The starting design is a 66-residue minibinder that lays two helices against YtxJ, a bacillithiol system redox-active protein from Crocinitomicaceae.

The target sequence: MGFFSRSAAEVFPWEALTSEAQLQDVLNNDEEVVFIFKHSTRCNISSMAKSRFEREWKTPDFPFRLLYLDLLNYRSVSGKIEELTGVQHESPQLIVVKNGTVKYHKSHNAISAQESIEAVIN

The starting binder: QPPYSEEELEELIEDRKSELVSFQRVLRRLLRKERRDGSVSPDDREWIRGLRQQIRKIKWWLREYQ

Predicted complex (target, then binder):
Amino acid sequence: MGFFSRSAAEVFPWEALTSEAQLQDVLNNDEEVVFIFKHSTRCNISSMAKSRFEREWKTPDFPFRLLYLDLLNYRSVSGKIEELTGVQHESPQLIVVKNGTVKYHKSHNAISAQESIEAVIN
Amino acid sequence: QPPYSEEELEELIEDRKSELVSFQRVLRRLLRKERRDGSVSPDDREWIRGLRQQIRKIKWWLREYQ
Repeated sequence: MGFFSRSAAEVFPWEALTSEAQLQDVLNNDEEVVFIFKHSTRCNISSMAKSRFEREWKTPDFPFRLLYLDLLNYRSVSGKIEELTGVQHESPQLIVVKNGTVKYHKSHNAISAQESIEAVIN
Repeated sequence: QPPYSEEELEELIEDRKSELVSFQRVLRRLLRKERRDGSVSPDDREWIRGLRQQIRKIKWWLREYQ
């Protein structure tokens, strides 16, 4: 949520995911769709995927949270995501959860903002 | 003086090896698609270029720190 426009912002509405407790809270949330983007800040491939996701993102009509996970600094959170979702870890990776159910997961060049939103709707 | 403990370095090496395997797999898939299609889209070309660059960086790093 925010009053800024995409054209005015280098700022994208990422929330940093930095703890297992935070992860548990967002995954237990039945009211918001949670998009978790796992990336490594020292990797061209992660940067390419994140930039493409940001450019393609069109704000959906449903309530959502956009979280990013810095894999270099929060390895334990990454492990917990795999444990709780059953999705094998990859980097970069996008995982989308609605009502405790994984609706979408893709990695590397397969990550698509549009497809991830469509997976929630359909 | 290395900026990492021996334990931290071992973790970084393992992460780099895992990344290398994954990126090589994605690259092989893209190259197979290019061969099948007879051409490569601009998007796929950018990914192939980026993957080749990143794979070379990882291999170089692993040689320096193992």

On the binder's first helix, Phe23 rests against the target's Cys43, Ile45 and His108, and Val26 also meets that histidine. On the second, Trp47 covers the target's Ile45, Met48, Ala49, His108 and Asn109, while Leu51 and Gln54 close in on the same isoleucine. The binder's Asp15 and Asp43 form salt bridges with the target's Arg75 and Arg52, respectively.

All structures and binding effects here come from computation, not experiment. Each design changes the best binder so far, called the parent sequence.

Does D15E+F23M, which alters the bridge to target Arg75 and the ring against target Cys43, Ile45 and His108, bind more tightly than the parent sequence? No, it is predicted to bind less tightly. Glu15 keeps the bridge, but Met23 holds only the isoleucine, so losing the ring's broad surface is the likely cost.

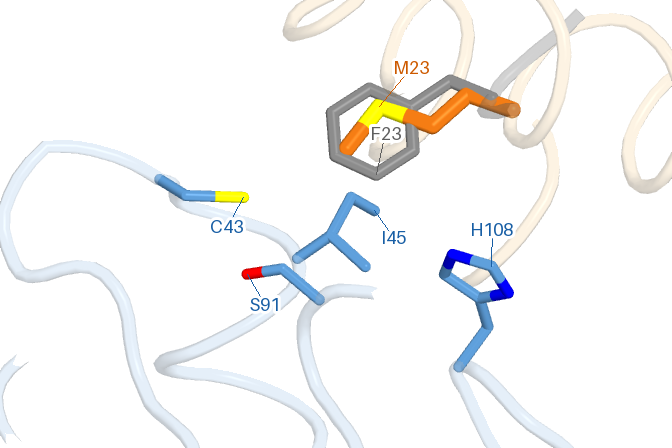
F23M beside target Cys43, Ile45 and His108, with the old side chain gray, the new one orange and target residues blue. Each close-up shows one of several predicted models, with close polar atoms joined by dashes; the text goes by what most predictions agree on, which may be fewer bonds.

Would F23V+D43N, replacing that same ring and the acid paired with target Arg52, give the target a stronger partner? No, a far weaker one is predicted. The binder finds no reliable placement, so there are no new contacts to inspect. A short valine and an uncharged amide may weaken both helices' footholds at once.

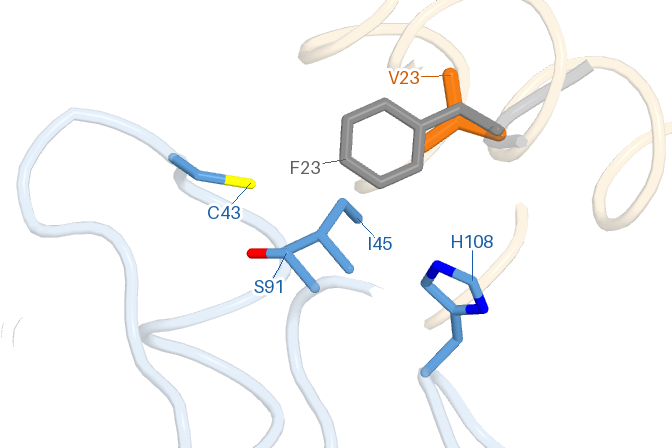
F23V with target Cys43, Ile45 and His108.

E6P+D15E changes a glutamate with no lasting target contact and the aspartate bridging to target Arg75. Which binds more tightly, this design or the parent sequence? Neither; the predictions look equivalent. Pro6 stays out of contact, and Glu15 only grazes target Arg75 and His89. That tolerance points further toward F23M as the earlier problem.

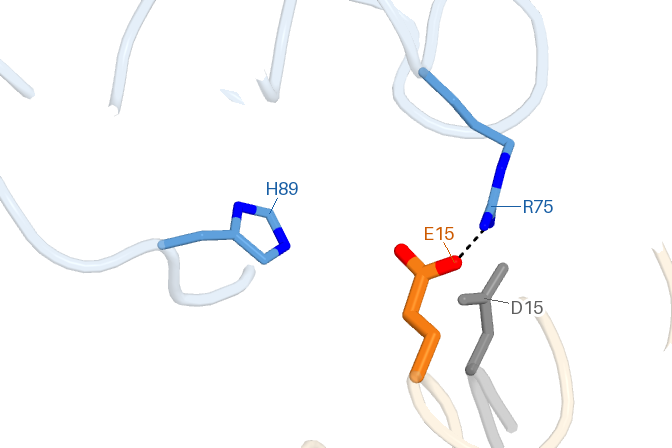
D15E with target Arg75 and His89.

What does F23H+E46I+Q54E do to affinity? Besides the Phe23 ring, it replaces Glu46, which brushes target Met48, and Gln54, which touches target Cys43 and Ile45 and hydrogen-bonds to the Asn44 backbone. Predicted affinity is about unchanged. His23 meets target Ile45 and hydrogen-bonds to His108, Ile46 settles against the methionine, and Glu54 keeps only the cysteine. New polar links to target Glu90 and Arg42 elsewhere may offset the losses.

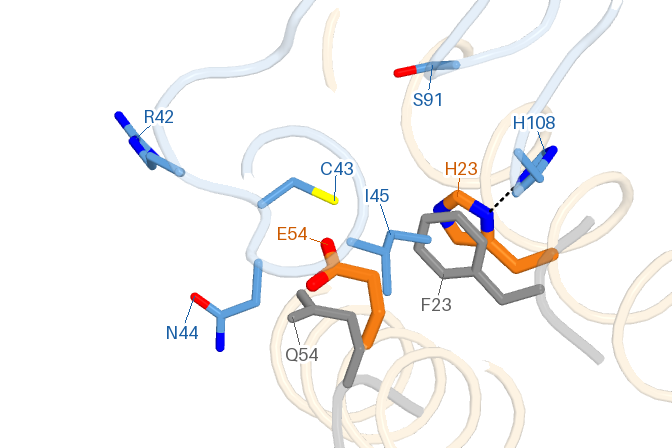
F23H and Q54E with target Cys43, Asn44, Ile45 and His108.

Is binding tighter with D43V+W47Y, which changes the partner of target Arg52 and the tryptophan lying across target Ile45 and Met48? No, it is computed to be far weaker, with no dependable bound structure. Tyrosine is aromatic but may be too small to stand in for tryptophan, though the missing acid could also contribute.

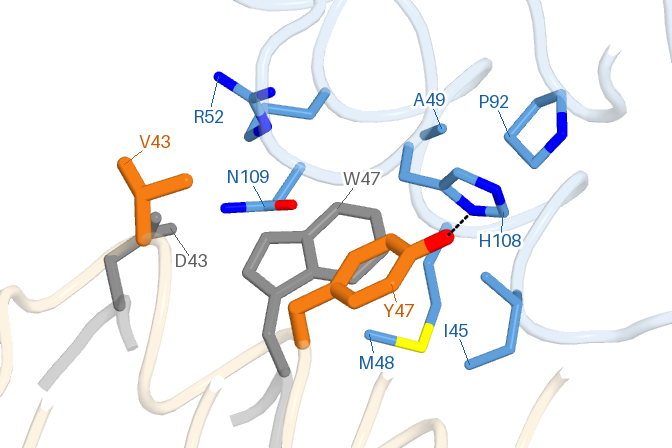
W47Y and D43V with target Ile45, Met48, Arg52 and Asn109.

E11D+E46I+W47S replaces that tryptophan and two glutamates that skim target Arg75 and Met48. Does it make a stronger partner? No, a much weaker one in the prediction, and how it would sit is uncertain. Serine offers almost none of the indole's nonpolar surface, making W47S the main suspect.

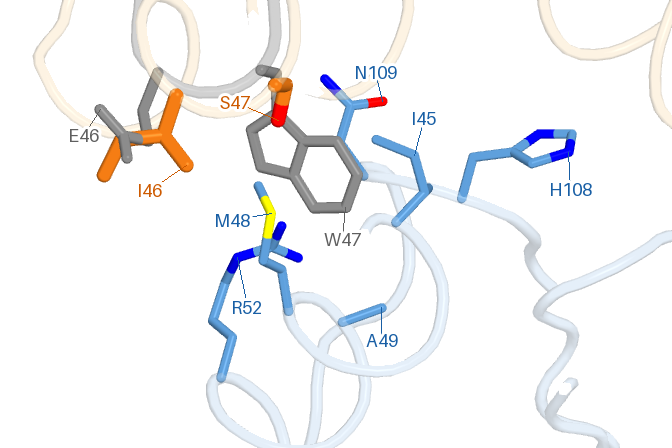
W47S and E46I with target Ile45, Met48, Ala49 and Asn109.

In the parent sequence, Ser22 lightly touches target His108, Arg29 has no regular partner, and Asp43 pairs with target Arg52. Which binds more tightly, that sequence or S22D+R29M+D43N? Neither is predicted to lead. Asp22 leans on the histidine but nears the like-charged target Glu90, Met29 stays free, and Asn43 hardly reaches the arginine. Compensation may come from binder Arg25 bridging to Glu90 and binder Glu46 meeting target Met48.

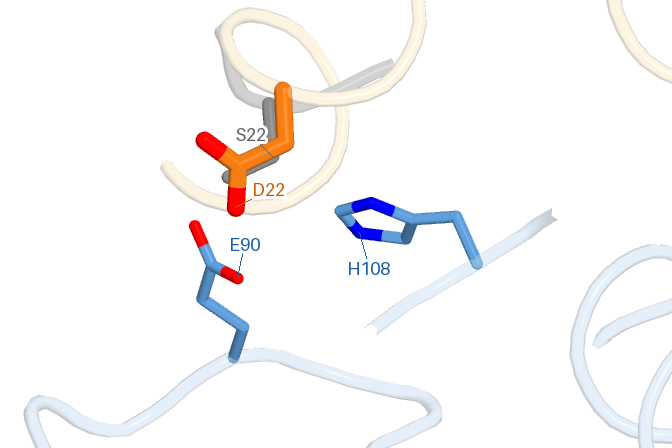
S22D with target Glu90 and His108.

How does affinity respond to S5T+V21A+Q53I, where only the old Gln53 even brushes the target, at Asn44? It is predicted to fall. None of the new side chains makes a lasting contact. Binder Arg16 drifts near the like-charged target Arg42 and binder Glu46 meets target Met48, but the contacts don't clearly explain the drop.

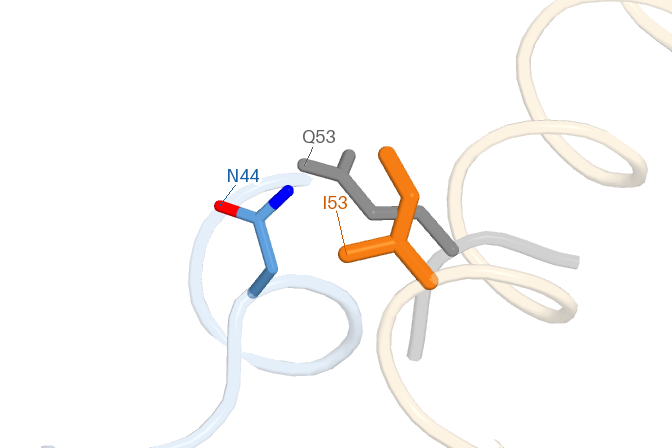
Q53I with target Asn44.

Binder Gly50 sits just within reach of target Ile45 and Met48, and binder Gln54 lies along target Cys43, Asn44 and Ile45. Does G50A+Q54E bind more tightly? Yes, by prediction, and it becomes the parent sequence. Both positions keep their contacts, including the backbone hydrogen bond, while binder Arg16 now rests on target Arg42 despite their like charges. Alanine may steady the helix, and glutamate may suit the arginine-bearing surface, but neither change is isolated.

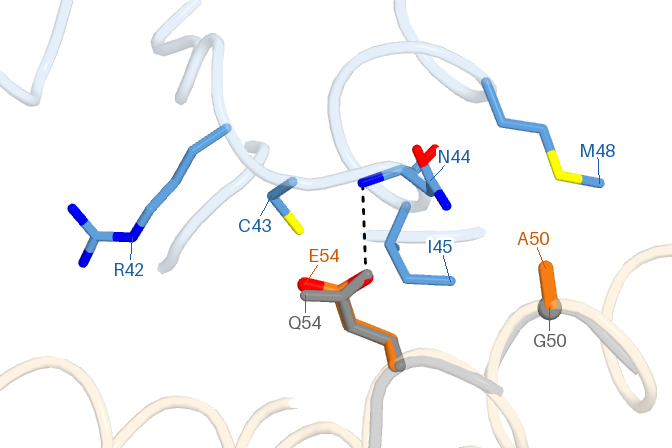
Q54E and G50A with target Cys43, Asn44, Ile45 and Met48.

In this parent sequence, Glu11 bridges to target Arg75, Leu30 grazes target Asn109, and Trp47 adds target Arg52 to its patch. Is E11W+L30Q+W47D a stronger partner? No, it is modelled as far weaker. Trp11 touches Arg75 without a bridge, and Gln30 remains marginal. Asp47 hydrogen-bonds to Asn109 and pairs with Arg52, whose bridge to binder Asp43 disappears. These polar links apparently cannot replace the tryptophan's packing.

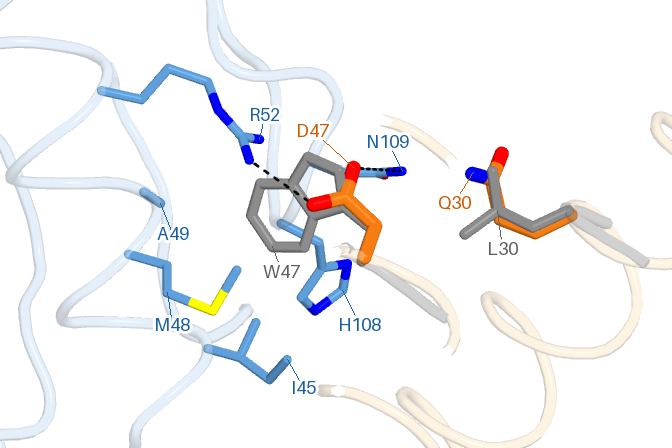
W47D and L30Q with target Ile45, Met48, Arg52 and Asn109.

Compare D15E+L51F with the parent sequence, where Asp15 pairs with target Arg75 and Leu51 touches target Ile45: which binds more tightly? They are predicted to be about level. Each new residue keeps its predecessor's partner and adds none, so the extra size seems to buy nothing in this design.

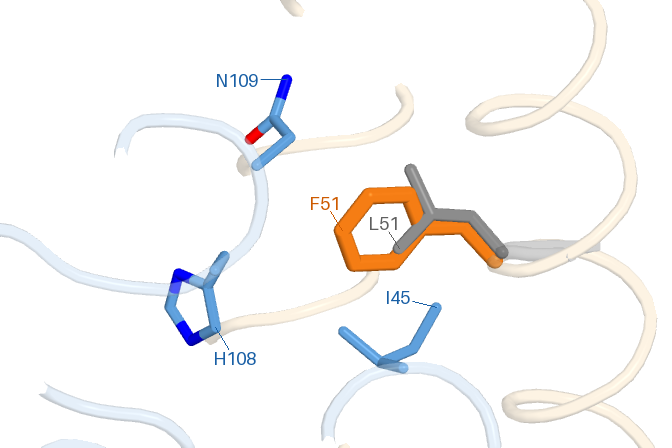
L51F with target Ile45, His108 and Asn109.

What happens to affinity with E11Q+W47F, changing a bridge to target Arg75 and the tryptophan on the target's Ile45 and Met48 patch? The computed affinity drops sharply. Gln11 touches the arginine without bridging, while Phe47 keeps all the tryptophan's partners except target Arg52. A smaller ring may reach similar residues yet fill the space poorly, although the lost charge may matter too.

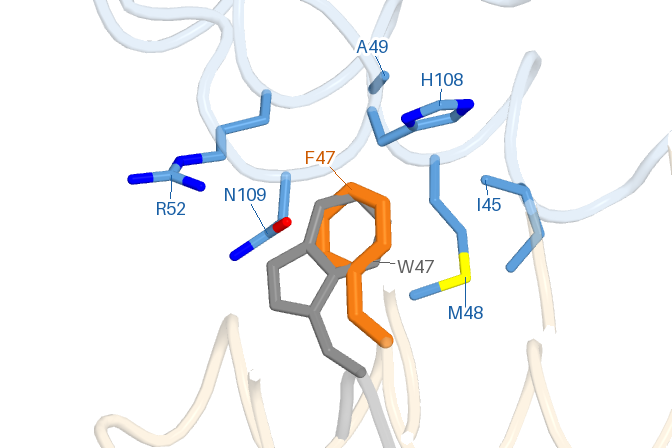
W47F with target Ile45, Met48, Ala49 and Arg52.

Does E46L+A50H+E54L tighten binding? Binder Glu46 and Ala50 both skim target Met48, and binder Glu54 hydrogen-bonds to the target's Asn44 backbone. No, predicted binding is far weaker, and no convincing arrangement emerges. Histidine may crowd a spot suited to small residues, and a leucine side chain cannot make that hydrogen bond.

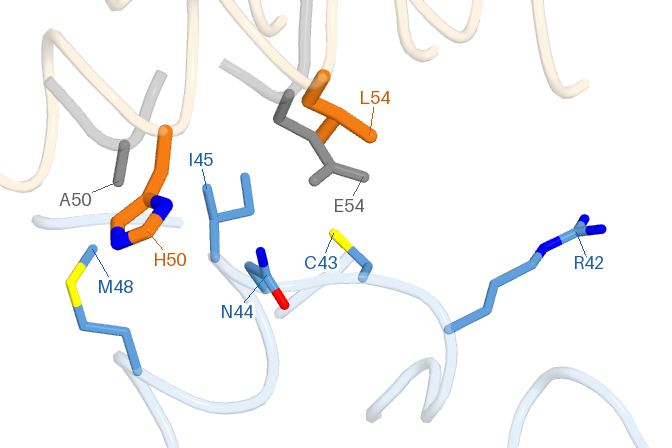
E54L and A50H with target Cys43, Asn44, Ile45 and Met48.

Would D43V+E46M+W47F, replacing the bridge to target Arg52, a light contact with target Met48 and the broad tryptophan, make a stronger partner? No, a far weaker one is expected. Val43 and Met46 lie against those two target residues, binder Asp44 hydrogen-bonds to target Asn109, and Phe47 again misses the arginine. With W47F common to two large losses, the smaller ring is the likeliest cause.

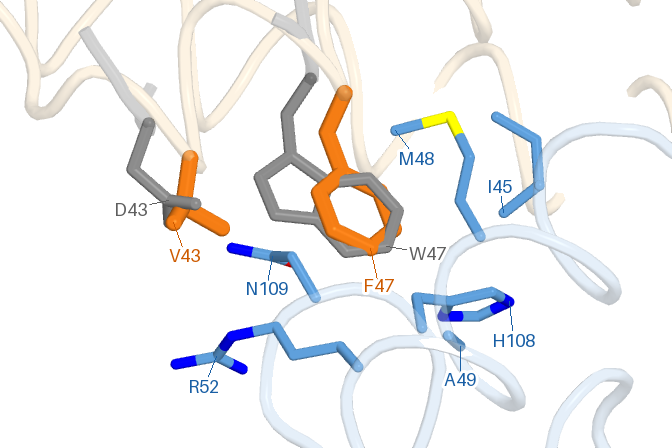
W47F and D43V with target Ile45, Met48, Arg52 and Asn109.

Binder Leu12 hardly reaches target Arg42, while binder Val26 and Leu51 rest on target His108 and Ile45, respectively. Which binds more tightly, L12E+V26S+L51F or the parent sequence? The new design is predicted to, and it takes over as parent. Glu12 bridges to target Arg42 and Arg75, Ser26 hydrogen-bonds to the histidine, and Phe51 spans target Ile45, His108 and Asn109. L51F brought no gain alongside D15E, so the polar changes, or the combination, probably account for this one.

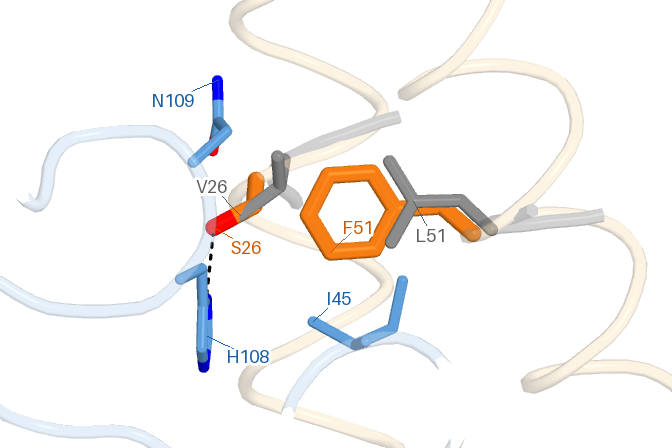
L51F and V26S with target Ile45, His108 and Asn109.

What does S18Q+D43V do to affinity, given that Ser18 has no settled contact and Asp43 bridges to target Arg52? It leaves predicted affinity about the same. Gln18 stays clear and Val43 only brushes the arginine. That bridge seems dispensable here, which suggests the earlier losses involving position 43 came mostly from the accompanying aromatic changes.

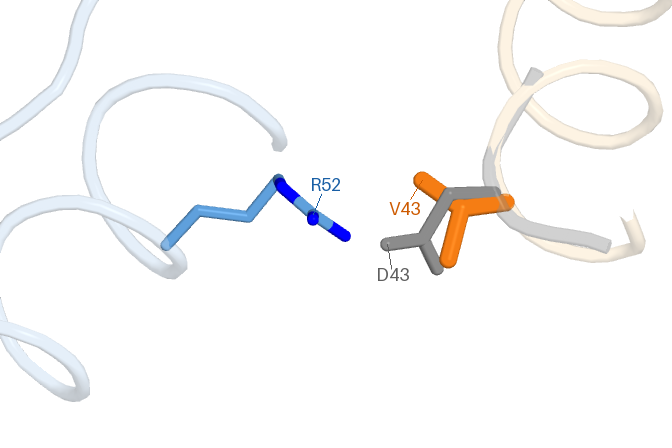
D43V with target Arg52.

Does E12R+D43Q bind more tightly, replacing one acid paired with target Arg42 and Arg75 and another paired with target Arg52? No, less tightly in the prediction. Arg12 holds no lasting contact, and Gln43 scarcely meets its arginine. Since position 43 can spare its charge, the likely cause is turning position 12 positive beside two target arginines.

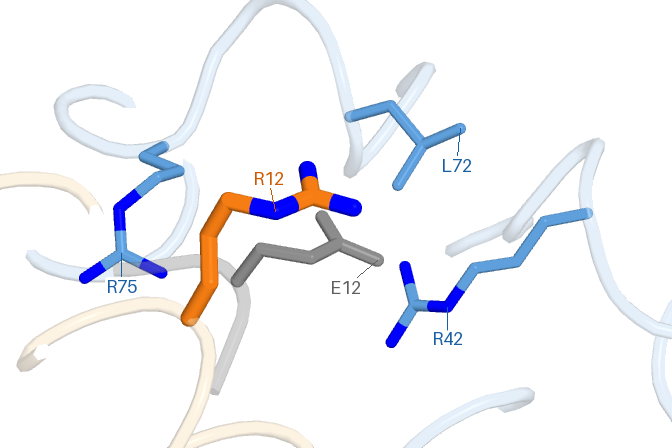
E12R with target Arg42, Leu72 and Arg75.

Binder Glu46 now rests on target Met48, and binder Phe51 on target Ile45, His108 and Asn109. Does E46Q+F51Q offer a stronger partner? No, a far weaker one is predicted. Gln46 keeps the methionine, but Gln51 retains only the isoleucine. Trading a ring for a polar amide probably costs more than new packing by binder Leu30 and Trp47 recovers.

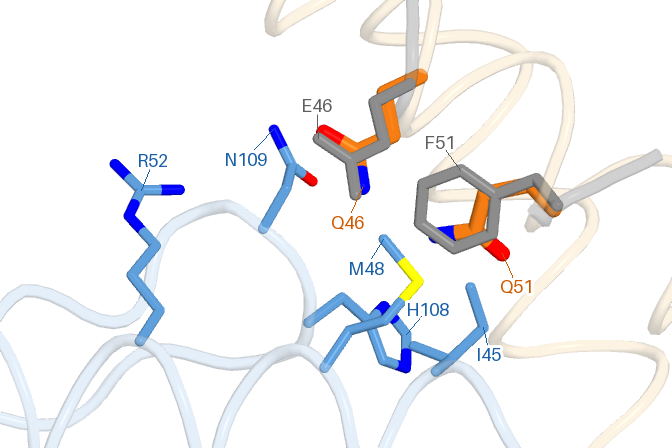
F51Q and E46Q with target Ile45, Met48, His108 and Asn109.

Which binds more tightly, the parent sequence or D15E+E46M, which changes a bridge to target Arg75 and a contact with target Met48? Neither; their computed binding is similar. Glu15 trades the bridge for a hydrogen bond to target His89, and Met46 keeps the methionine contact, suggesting that both positions have some latitude.

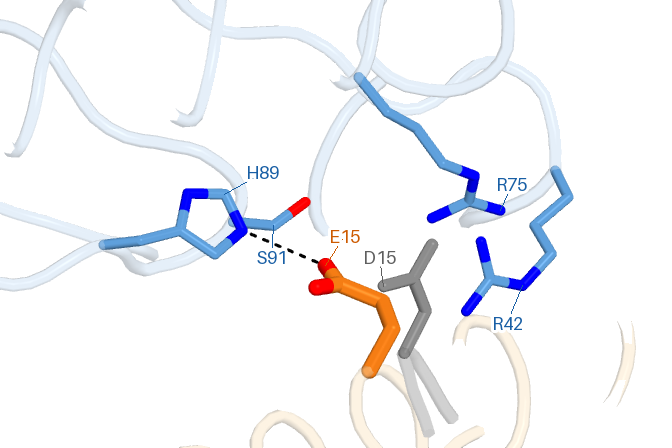
D15E with target Arg42, Arg75 and His89.

The best design overall carries L12E+V26S+G50A+L51F+Q54E. It has a confidently modelled interface and is predicted to bind more tightly than the starting design.

Its sequence: QPPYSEEELEEEIEDRKSELVSFQRSLRRLLRKERRDGSVSPDDREWIRAFRQEIRKIKWWLREYQ

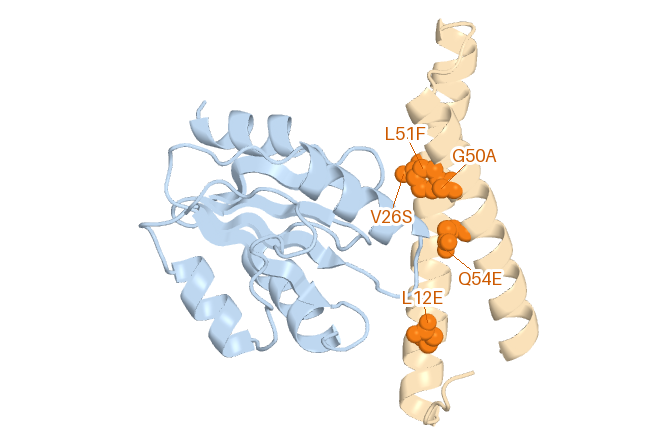
The whole final complex, with the target pale blue, the binder pale orange and side chains that differ from the start as orange spheres.

For this target, the predictions favor an aromatic core of binder Phe23, Trp47 and Phe51 around the target's Ile45 and the neighboring Met48, His108 and Asn109. Tryptophan at 47 looks hardest to replace, since every design without it fares far worse, even with another ring there. Position 23 accepts histidine in one combination, and position 51 suits a large nonpolar side chain.

Around that core, they favor binder acids at 11, 12, 15 and 19 facing the target's Arg42 and Arg75, with the best evidence for position 12. They also favor a hydrogen-bonding Ser26 beside target His108, a small Ala50, and a Glu54 that reaches the target's Asn44 backbone, though each arrives alongside other changes. Binder positions 43 and 46 are more forgiving. The things to avoid are shrinking the tryptophan, removing the ring at 23, putting glutamine at 51 or a positive charge at 12, and combining bulk at 50 with a nonpolar residue at 54.